# Editing a nanobody against a ParB/Sulfiredoxin domain-containing protein

The surface this nanobody covers on its target, a ParB/Sulfiredoxin domain-containing protein, combines an acidic helix, neighboring strands and a loop. Every structure and binding effect here is computed rather than measured.

Target sequence: MSITSAAVDLITLINGLKVPVGSLGMTRQSMPQIDDDKLDRFIDELAERQIDMSEETVNVSELRLMQAEINKHKIWALMRVLRSKKGLRPIIITRDDYVLDGSHRMVAKLNKGPRTKIKVIRINMNALALVRMINSDRHSFGVRYRSYSGKELDGEG

Starting nanobody: QVQLVESGGGVVQTGDSLMLSCTVSGHISSTTIVGWFRQTPRKQREFVAAISWEGATPIYGNSVKGRFTVSRDNAKNMVYLRMNSLKPEDTAVYFCAVRSNSSGYYSDPEVYDYWGQGTQVTVSS

Computed backbone of the complex, before any changes:
């Protein structure tokens, strides 16, 4: 009996997860992807270009999405993992509060409570300008892109 | 196998500048990050700044952004923290630390493996 009731409750909970209002409407294919082993390279490249960065604590409710696509089942799974983890990769945001990296982790944190504060790395550049700059020199930033079929869109490496 | 010694602390007045030094000795790799933290007796250690040993970049805590600058001189095995426009709330013991692990936030003290003993900075109003 409890398994059936729990399954219905889970489906209802997942469907009711809060997602920030609005987005920049960017597709998954247009979002730069920063692999775990490339994060320090990405940060170093921003600094080479004299772009200021800081680690801050912000209210998660202030953050906004770049990409339109959000998977609520992935968010629910992350909420279970994020309870106990330290050393997780940073959530990276823009000057104008858009999430560049860590969108699902951000939404998972939003759903833990109405006043949740999180640590972020803030890049002192607006989202659209930042993405344009990254796209113009993806190899220097060490980013890659996904295709609709899941094939990587990066050049030969 | 890494030793850290801070120096340059002291008593200054509001609005003054001060430069701290951190001498880093021992085994240092290309992925080494040196961080500056500060602590008052009643608070947890607060992240101030970090710089890569062989990369380009500092990261700053929000409370010091625009006022503090971290730099390094690898030939002297030194990392510096220049603190401008000092305020009474900057009063703390300042520590340098080294992290060998590239995971996690620069501001998480738990990812730093080696710590100095600290140097006191006191800013009078």
């Amino acid at each position: 009996m409890s398994i059936t009731s729990a399954a219905v409750d889970l489906i209802t909970l997942i469907n009711g997860l809060k997602v920030p209002v609005g987005s920049l409407g960017m597709t998954r294919q247009s979002m730069p992807q920063i692999d775990d082993d490339k994060l320090d390279r990405f940060i170093d490249e921003l600094a080479e270009r004299q772009i200021d960065m800081s680690e801050e604590t912000v209210n998660v409710s202030e953050l906004r999405l770049m990409q339109a696509e959000i998977n609520k089942h992935k968010i629910w799974a992350l909420m279970r993992v994020l309870r106990s983890k330290k050393g997780l990769r940073p959530i990276i945001i823009t000057r104008d509060d858009y999430v560049l990296d860590g969108s699902h982790r951000m939404v998972a944190k939003l759903n833990k409570g109405p006043r949740t504060k999180i640590k972020v790395i803030r890049i002192n550049m607006n989202a659209l300008a930042l993405v344009r700059m990254i796209n113009s020199d993806r190899h220097s930033f060490g980013v890659r892109y996904r295709s609709y079929s899941g094939k990587e869109l990066d050049g030969e490496g | 196998q890494v030793q850290l010694v801070e120096s340059g602390g002291g008593v200054v007045q509001t609005g003054d500048s001060l430069m701290l030094s951190c001498t880093v000795s021992g085994h240092i790799s290309s992925t080494t990050i040196v961080g500056w933290f500060r602590q008052t007796p009643r608070k947890q250690r607060e992240f101030v700044a970090a710089i890569s040993w062989e990369g380009a970049t500092p990261i700053y805590g929000n409370s010091v952004k625009g006022r503090f600058t971290v730099s390094r001189d690898n030939a002297k095995n030194m990392v510096y923290l220049r603190m401008n426009s000092l305020k009474p709330e900057d009063t703390a013991v300042y520590f340098c630390a080294v992290r060998s692990n590239s995971s996690g936030y620069y501001s998480d003290p738990e990812v730093y493996d080696y710590w100095g003993q600290g140097t006191q900075v006191t800013v009078s109003s």

Numbering is sequential along each chain, not by an antibody scheme. Initially, the binder's CDR2 loop rests against target A47, E48 and M53 through E55, while framework Y60 pairs its backbone with target E55. The CDR3 loop reaches target E55, P90, I91 and K119 through I121. Each candidate carries edits to the parent, the best binder so far, and is compared with it.

## CDR3 and the target's strands

The first candidate changes Y to K at position 105. For this variant, the predicted strength of binding shrinks. The parent's tyrosine lies against target E55, P90, K119 and V120 and hydrogen-bonds to the backbone of I91 and K119. With lysine, the binder cannot be placed reliably, suggesting that a flexible, charged chain is a poor substitute for the ring and its hydroxyl.

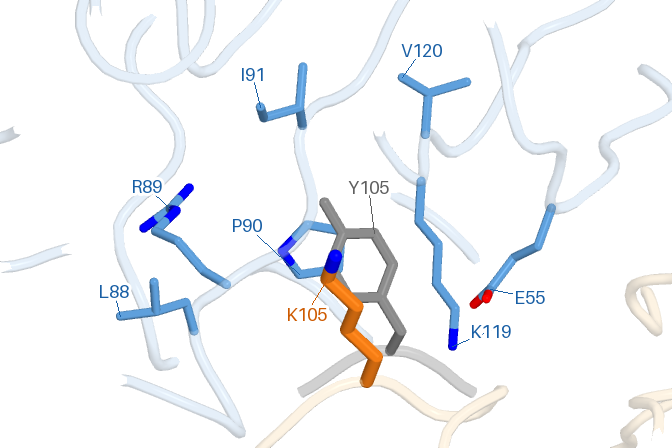
Y to K at position 105, overlaid on the parent's pose, with the old side chain gray, the new orange, and target residues including E55, P90 and K119 blue. Dashes in these pictures mark polar contacts in a single prediction; the description keeps to bonds found in a majority of the models.

The next combines T to E at position 57 with Y to V at position 105. Its predicted affinity, set against the parent, comes out behind. Binder T57 originally touches target A47, but the variant's pose is uncertain. Glutamate near an acidic helix and loss of the aromatic ring are both plausible causes.

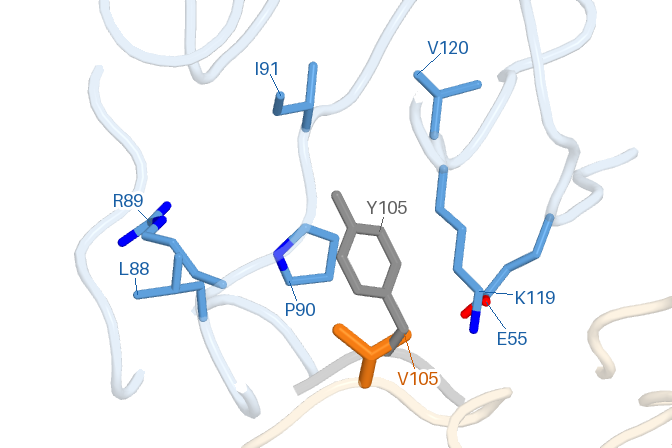
Y to V at position 105, overlaid on the parent's pose, with target E55, P90, I91 and K119.

## The binder's loops along the helix and strands

P to K at position 58 is likely a large improvement in predicted binding. Proline has no steady target contact, and lysine only grazes target A47 and M53. The gains lie elsewhere: binder A56 and T57 form backbone hydrogen bonds to target D44, and binder R99 forms a salt bridge with target D40. Proline restricts backbone geometry, so removing it may let CDR2 settle against the helix. This candidate becomes the parent.

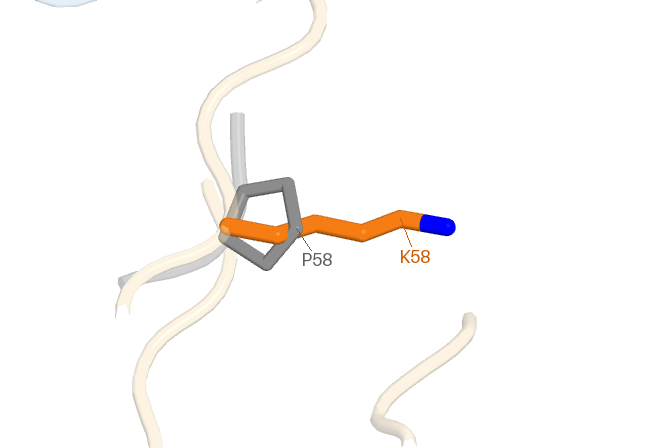
P to K at position 58, with no target residue close enough to draw.

For this binder, S to R at position 103 is predicted to be binding-neutral. Serine skims the target loop from G87 to P90, and arginine brushes only G87. Neither engages firmly, and the parent stays.

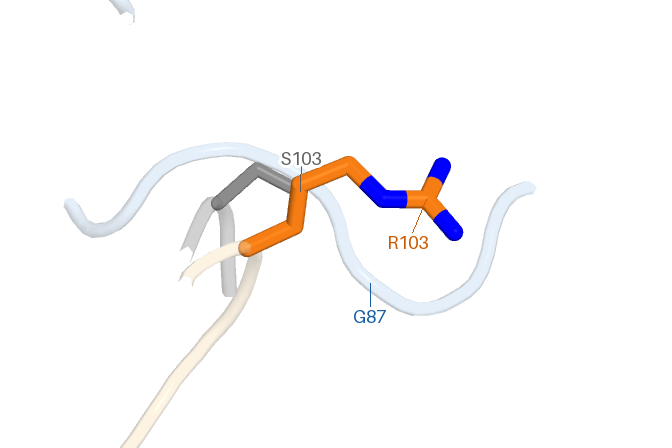
S to R at position 103, beside target G87.

With T to N at position 57, the predicted strength of binding shrinks sharply. Threonine hydrogen-bonds to target D44 through both backbone and side chain. Asparagine keeps only the backbone bond, though it adds packing against target I43. Binder A56 also loses its bond to target D44, and binder R99 and Y106 lose theirs to target D40. The threonine hydroxyl may organize this wider network.

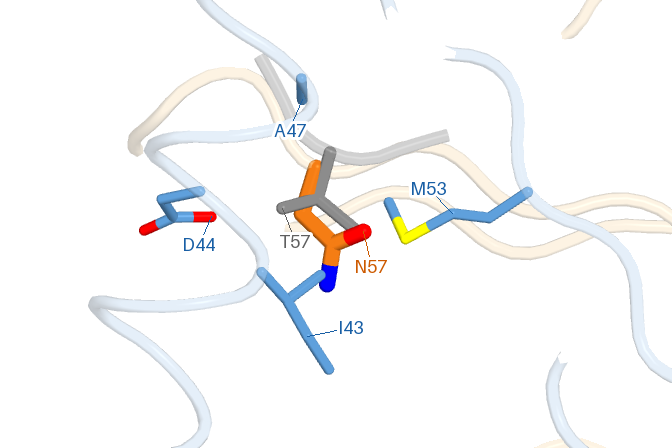
T to N at position 57, with target I43, D44, A47 and M53.

After G to Q at position 55, modelled affinity comes out behind the parent's. Glycine hardly reaches target D44 and E48, whereas glutamine presses against D44. Binder T57 and S102 gain contacts, but binder A56 loses its bond to target D44 and its packing against A47 and E48. A side chain here may displace its neighbor.

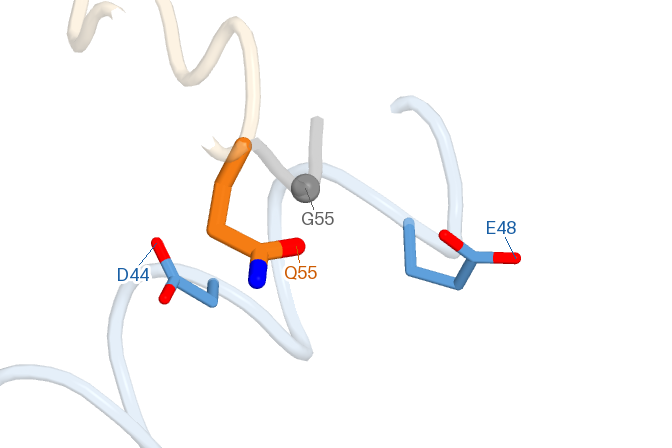
G to Q at position 55, with target D44 and E48.

S to G at position 107 is likely an improvement in computed binding. Serine's side chain hydrogen-bonds to target E55 and K119, while glycine retains only the backbone bond to E55. The contacts do not explain the gain, though glycine may ease backbone strain. The edit is carried forward.

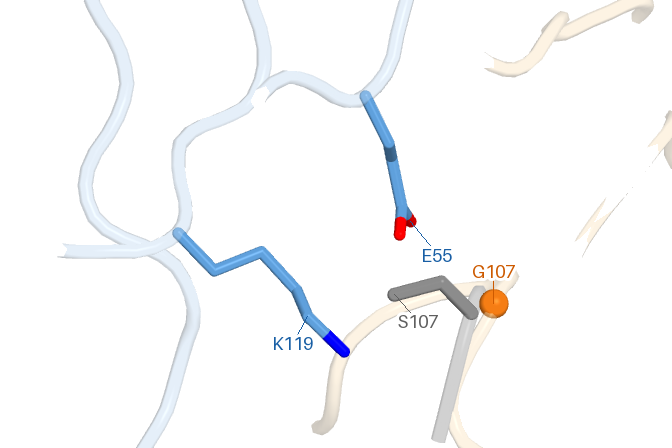
S to G at position 107, with target E55 and K119.

For this binder, pairing T to I at position 31 with S to R at position 52 is predicted to help binding. Position 31 has no steady target contact either way. S52 only grazes target D44, but R52 lies against target D40 and forms a salt bridge with it. Binder R99 and Y106 release that aspartate, and binder T57 replaces Y106 against target I43. Arginine suits an acidic helix, but neither edit is tested alone, so the credit belongs to the pair. Both enter the parent.

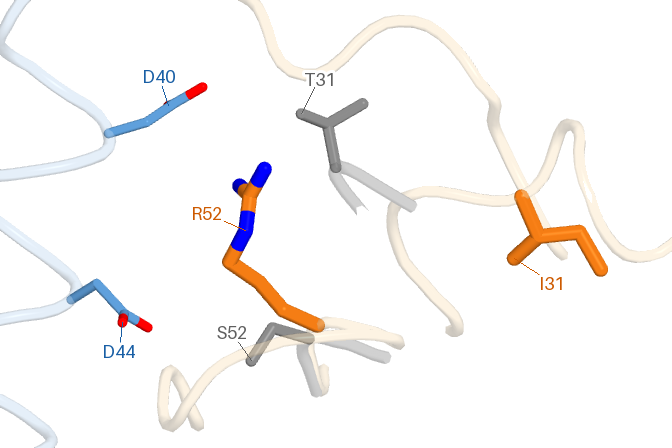
S to R at position 52 and T to I at position 31, with target D40 and D44.

With I to M at position 59, the predicted strength of binding persists. Both side chains cover target M53, S54 and E55. Methionine also reaches target I121, but binder Y106 loses that contact, perhaps making an even trade. The parent keeps isoleucine.

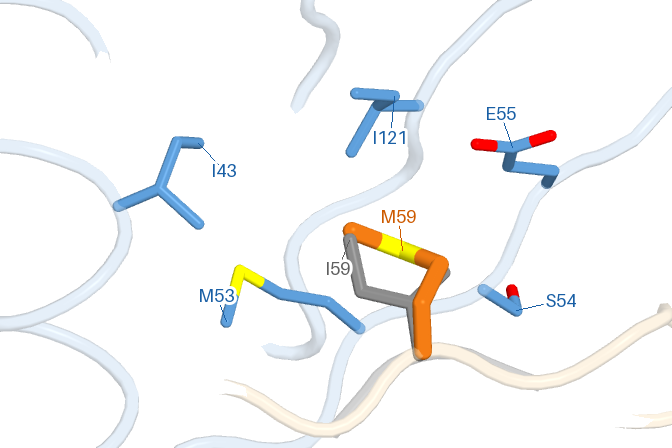
I to M at position 59, with target M53, S54, E55 and I121.

With G to K at position 55 and Y to R at position 105, expected affinity comes out behind the parent's. Arginine leaves the tyrosine's site around target P90 and K119 for G87 and L88. Lysine leans on target D44, which gains a salt bridge with binder R52 but loses its backbone bonds from binder A56 and T57. Either edit could be responsible, since each disturbs established contacts.

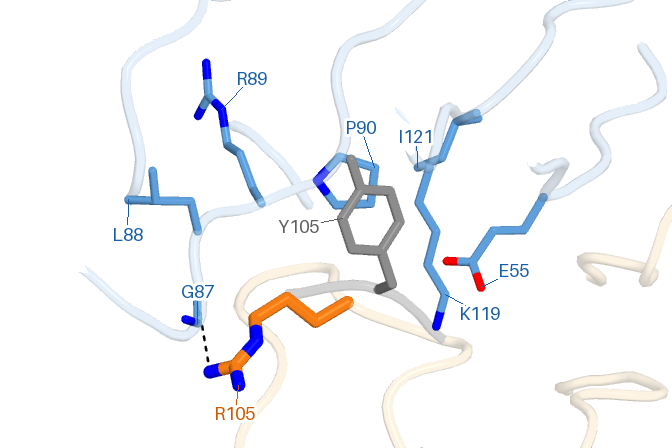
Y to R at position 105, with target G87, L88, P90 and K119.

## The rim of the interface

Combining S to R at position 103 with V to E at position 111 is likely a wash for predicted binding. Neither position holds a steady target contact before or after. Binder Y106 loses its packing against target I121 at no evident cost, and the parent stands.

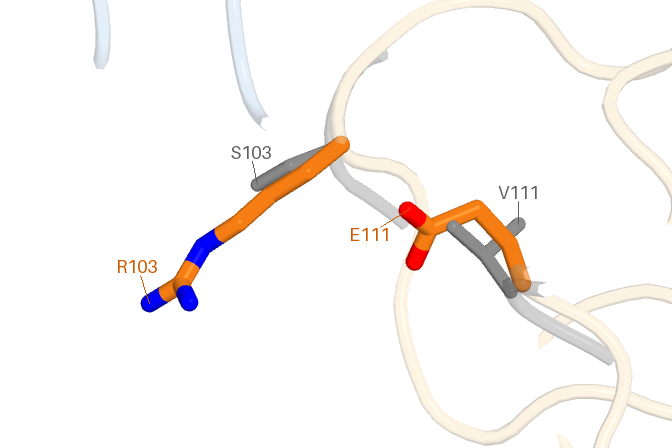
S to R at position 103 and V to E at position 111, with no target residue close enough to draw.

For this binder, A to Y at position 56 is modelled as binding-neutral. Tyrosine preserves alanine's backbone bond to target D44 and its packing against A47 and E48, while adding packing against D44 and a hydrogen bond to E48. Exposed hydrogen bonds compete with water, which may explain the lack of gain. Alanine stays.

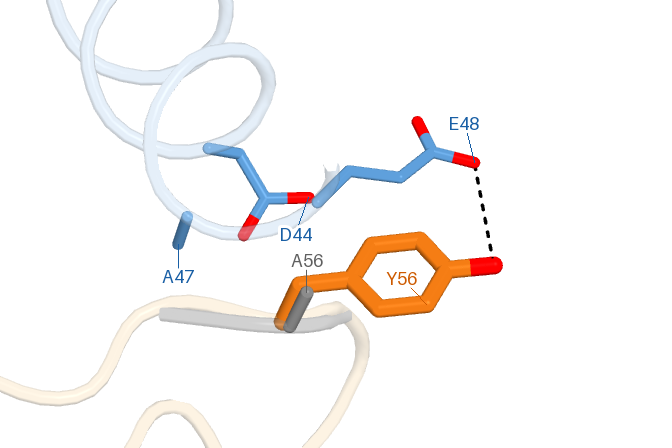
A to Y at position 56, with target D44, A47 and E48.

With V to E at position 111 alone, the computed strength of binding persists. Valine makes no lasting contact, and glutamate merely brushes target K86, without forming a salt bridge. The edit is not kept.

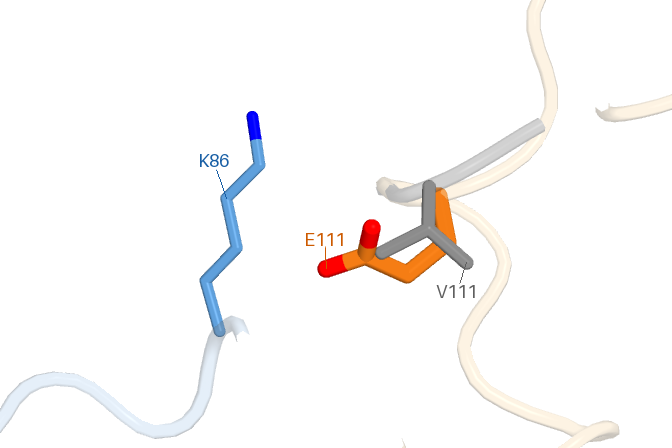
V to E at position 111, beside target K86.

After K to I at position 58, predicted affinity comes out even with the parent's. Both residues only skim target A47 and M53. This supports the inference that the earlier gain comes from removing proline rather than adding charge. Lysine remains.

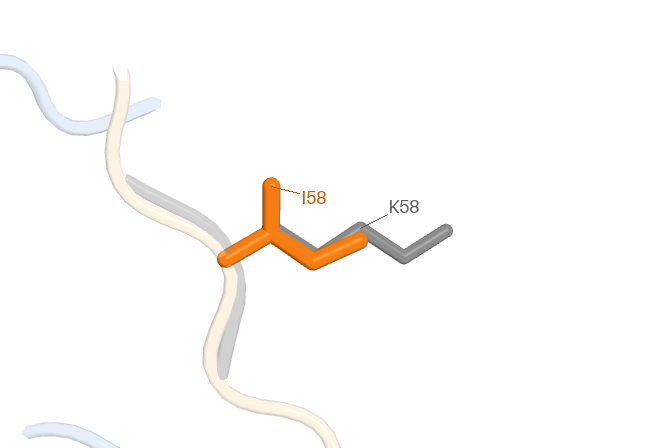
K to I at position 58, with no target residue close enough to draw.

## CDR3 between helix and strands

S to N at position 102 is likely a wash for modelled binding. Both hydrogen-bond to target D40, and asparagine also rests against it. Either small donor seems adequate, so serine stays.

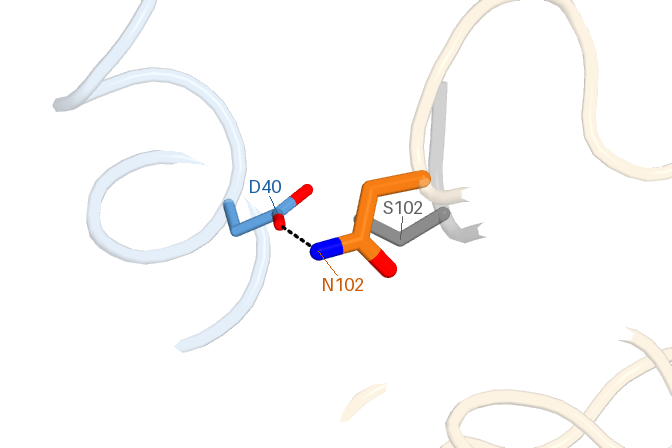
S to N at position 102, beside target D40.

For this binder, D to S at position 108 is expected to be binding-neutral. Binder D108 forms a salt bridge with target K119 in the starting design but scarcely reaches it in the current parent. Serine lightly touches target E55 and K119, so little is exchanged. The parent is unchanged.

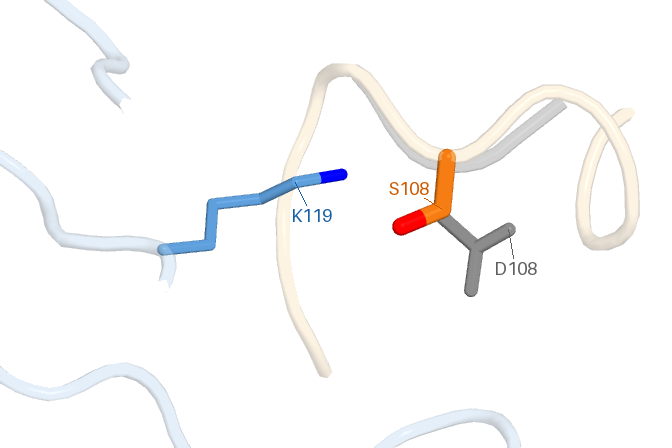
D to S at position 108, beside target K119.

With Y to K at position 106, the predicted strength of binding shrinks greatly. Tyrosine makes a backbone hydrogen bond to target E55 and lies against target I121, while the lysine variant has no dependable pose. Other candidates lose the I121 contact harmlessly, so the ring may also support the shape of CDR3.

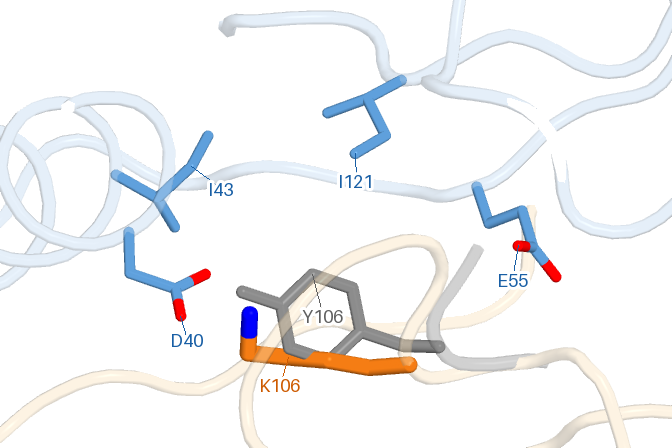
Y to K at position 106, with target D40, I43, E55 and I121.

After Y to R at position 106, computed affinity comes out far behind the parent's. Again no trustworthy pose shows what replaces the contacts with target E55 and I121. Despite the acidic surroundings, positive charge apparently cannot stand in for this ring.

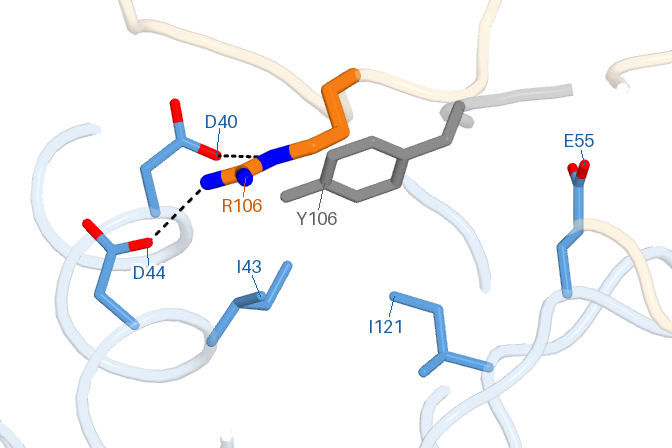
Y to R at position 106, with target D40, I43, D44, E55 and I121.

## The whole interface

The best design carries T to I at position 31, S to R at position 52, P to K at position 58 and S to G at position 107. It is predicted to bind far better than the start, with a confidently modelled interface.

Final nanobody: QVQLVESGGGVVQTGDSLMLSCTVSGHISSITIVGWFRQTPRKQREFVAAIRWEGATKIYGNSVKGRFTVSRDNAKNMVYLRMNSLKPEDTAVYFCAVRSNSSGYYGDPEVYDYWGQGTQVTVSS

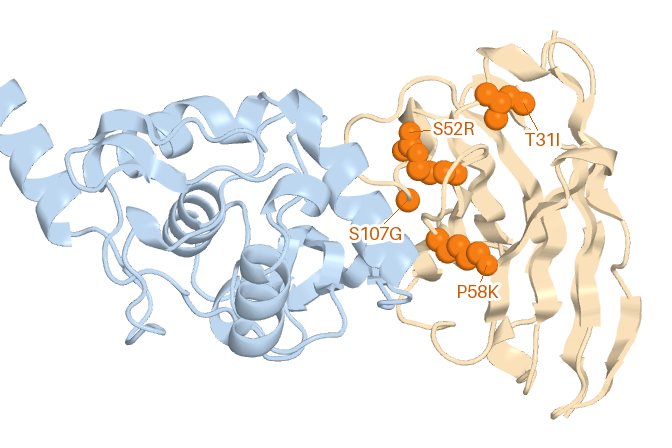
The final complex, with the target pale blue, the binder pale orange and side chains that differ from the start as orange spheres.

Along the target's helix, the predictions favor a CDR2 that presents its backbone to target D44, with glycine at binder position 55, threonine at 57 and no proline at 58. Target D40 is met by a small donor at binder position 102 and arginine at 52, the latter supported only together with isoleucine at 31.

Along the strands, the predictions favor tyrosines at binder positions 105 and 106 followed by glycine at 107. Isoleucine or methionine serves at 59, beside the backbone pairing of framework Y60 and N62 with target E55. They disfavor trading either CDR3 tyrosine for a positive side chain, or enlarging position 55. Extra contacts at the rim offer little predicted benefit, so preserving the two rings and the hydrogen bonds to target D44 comes first.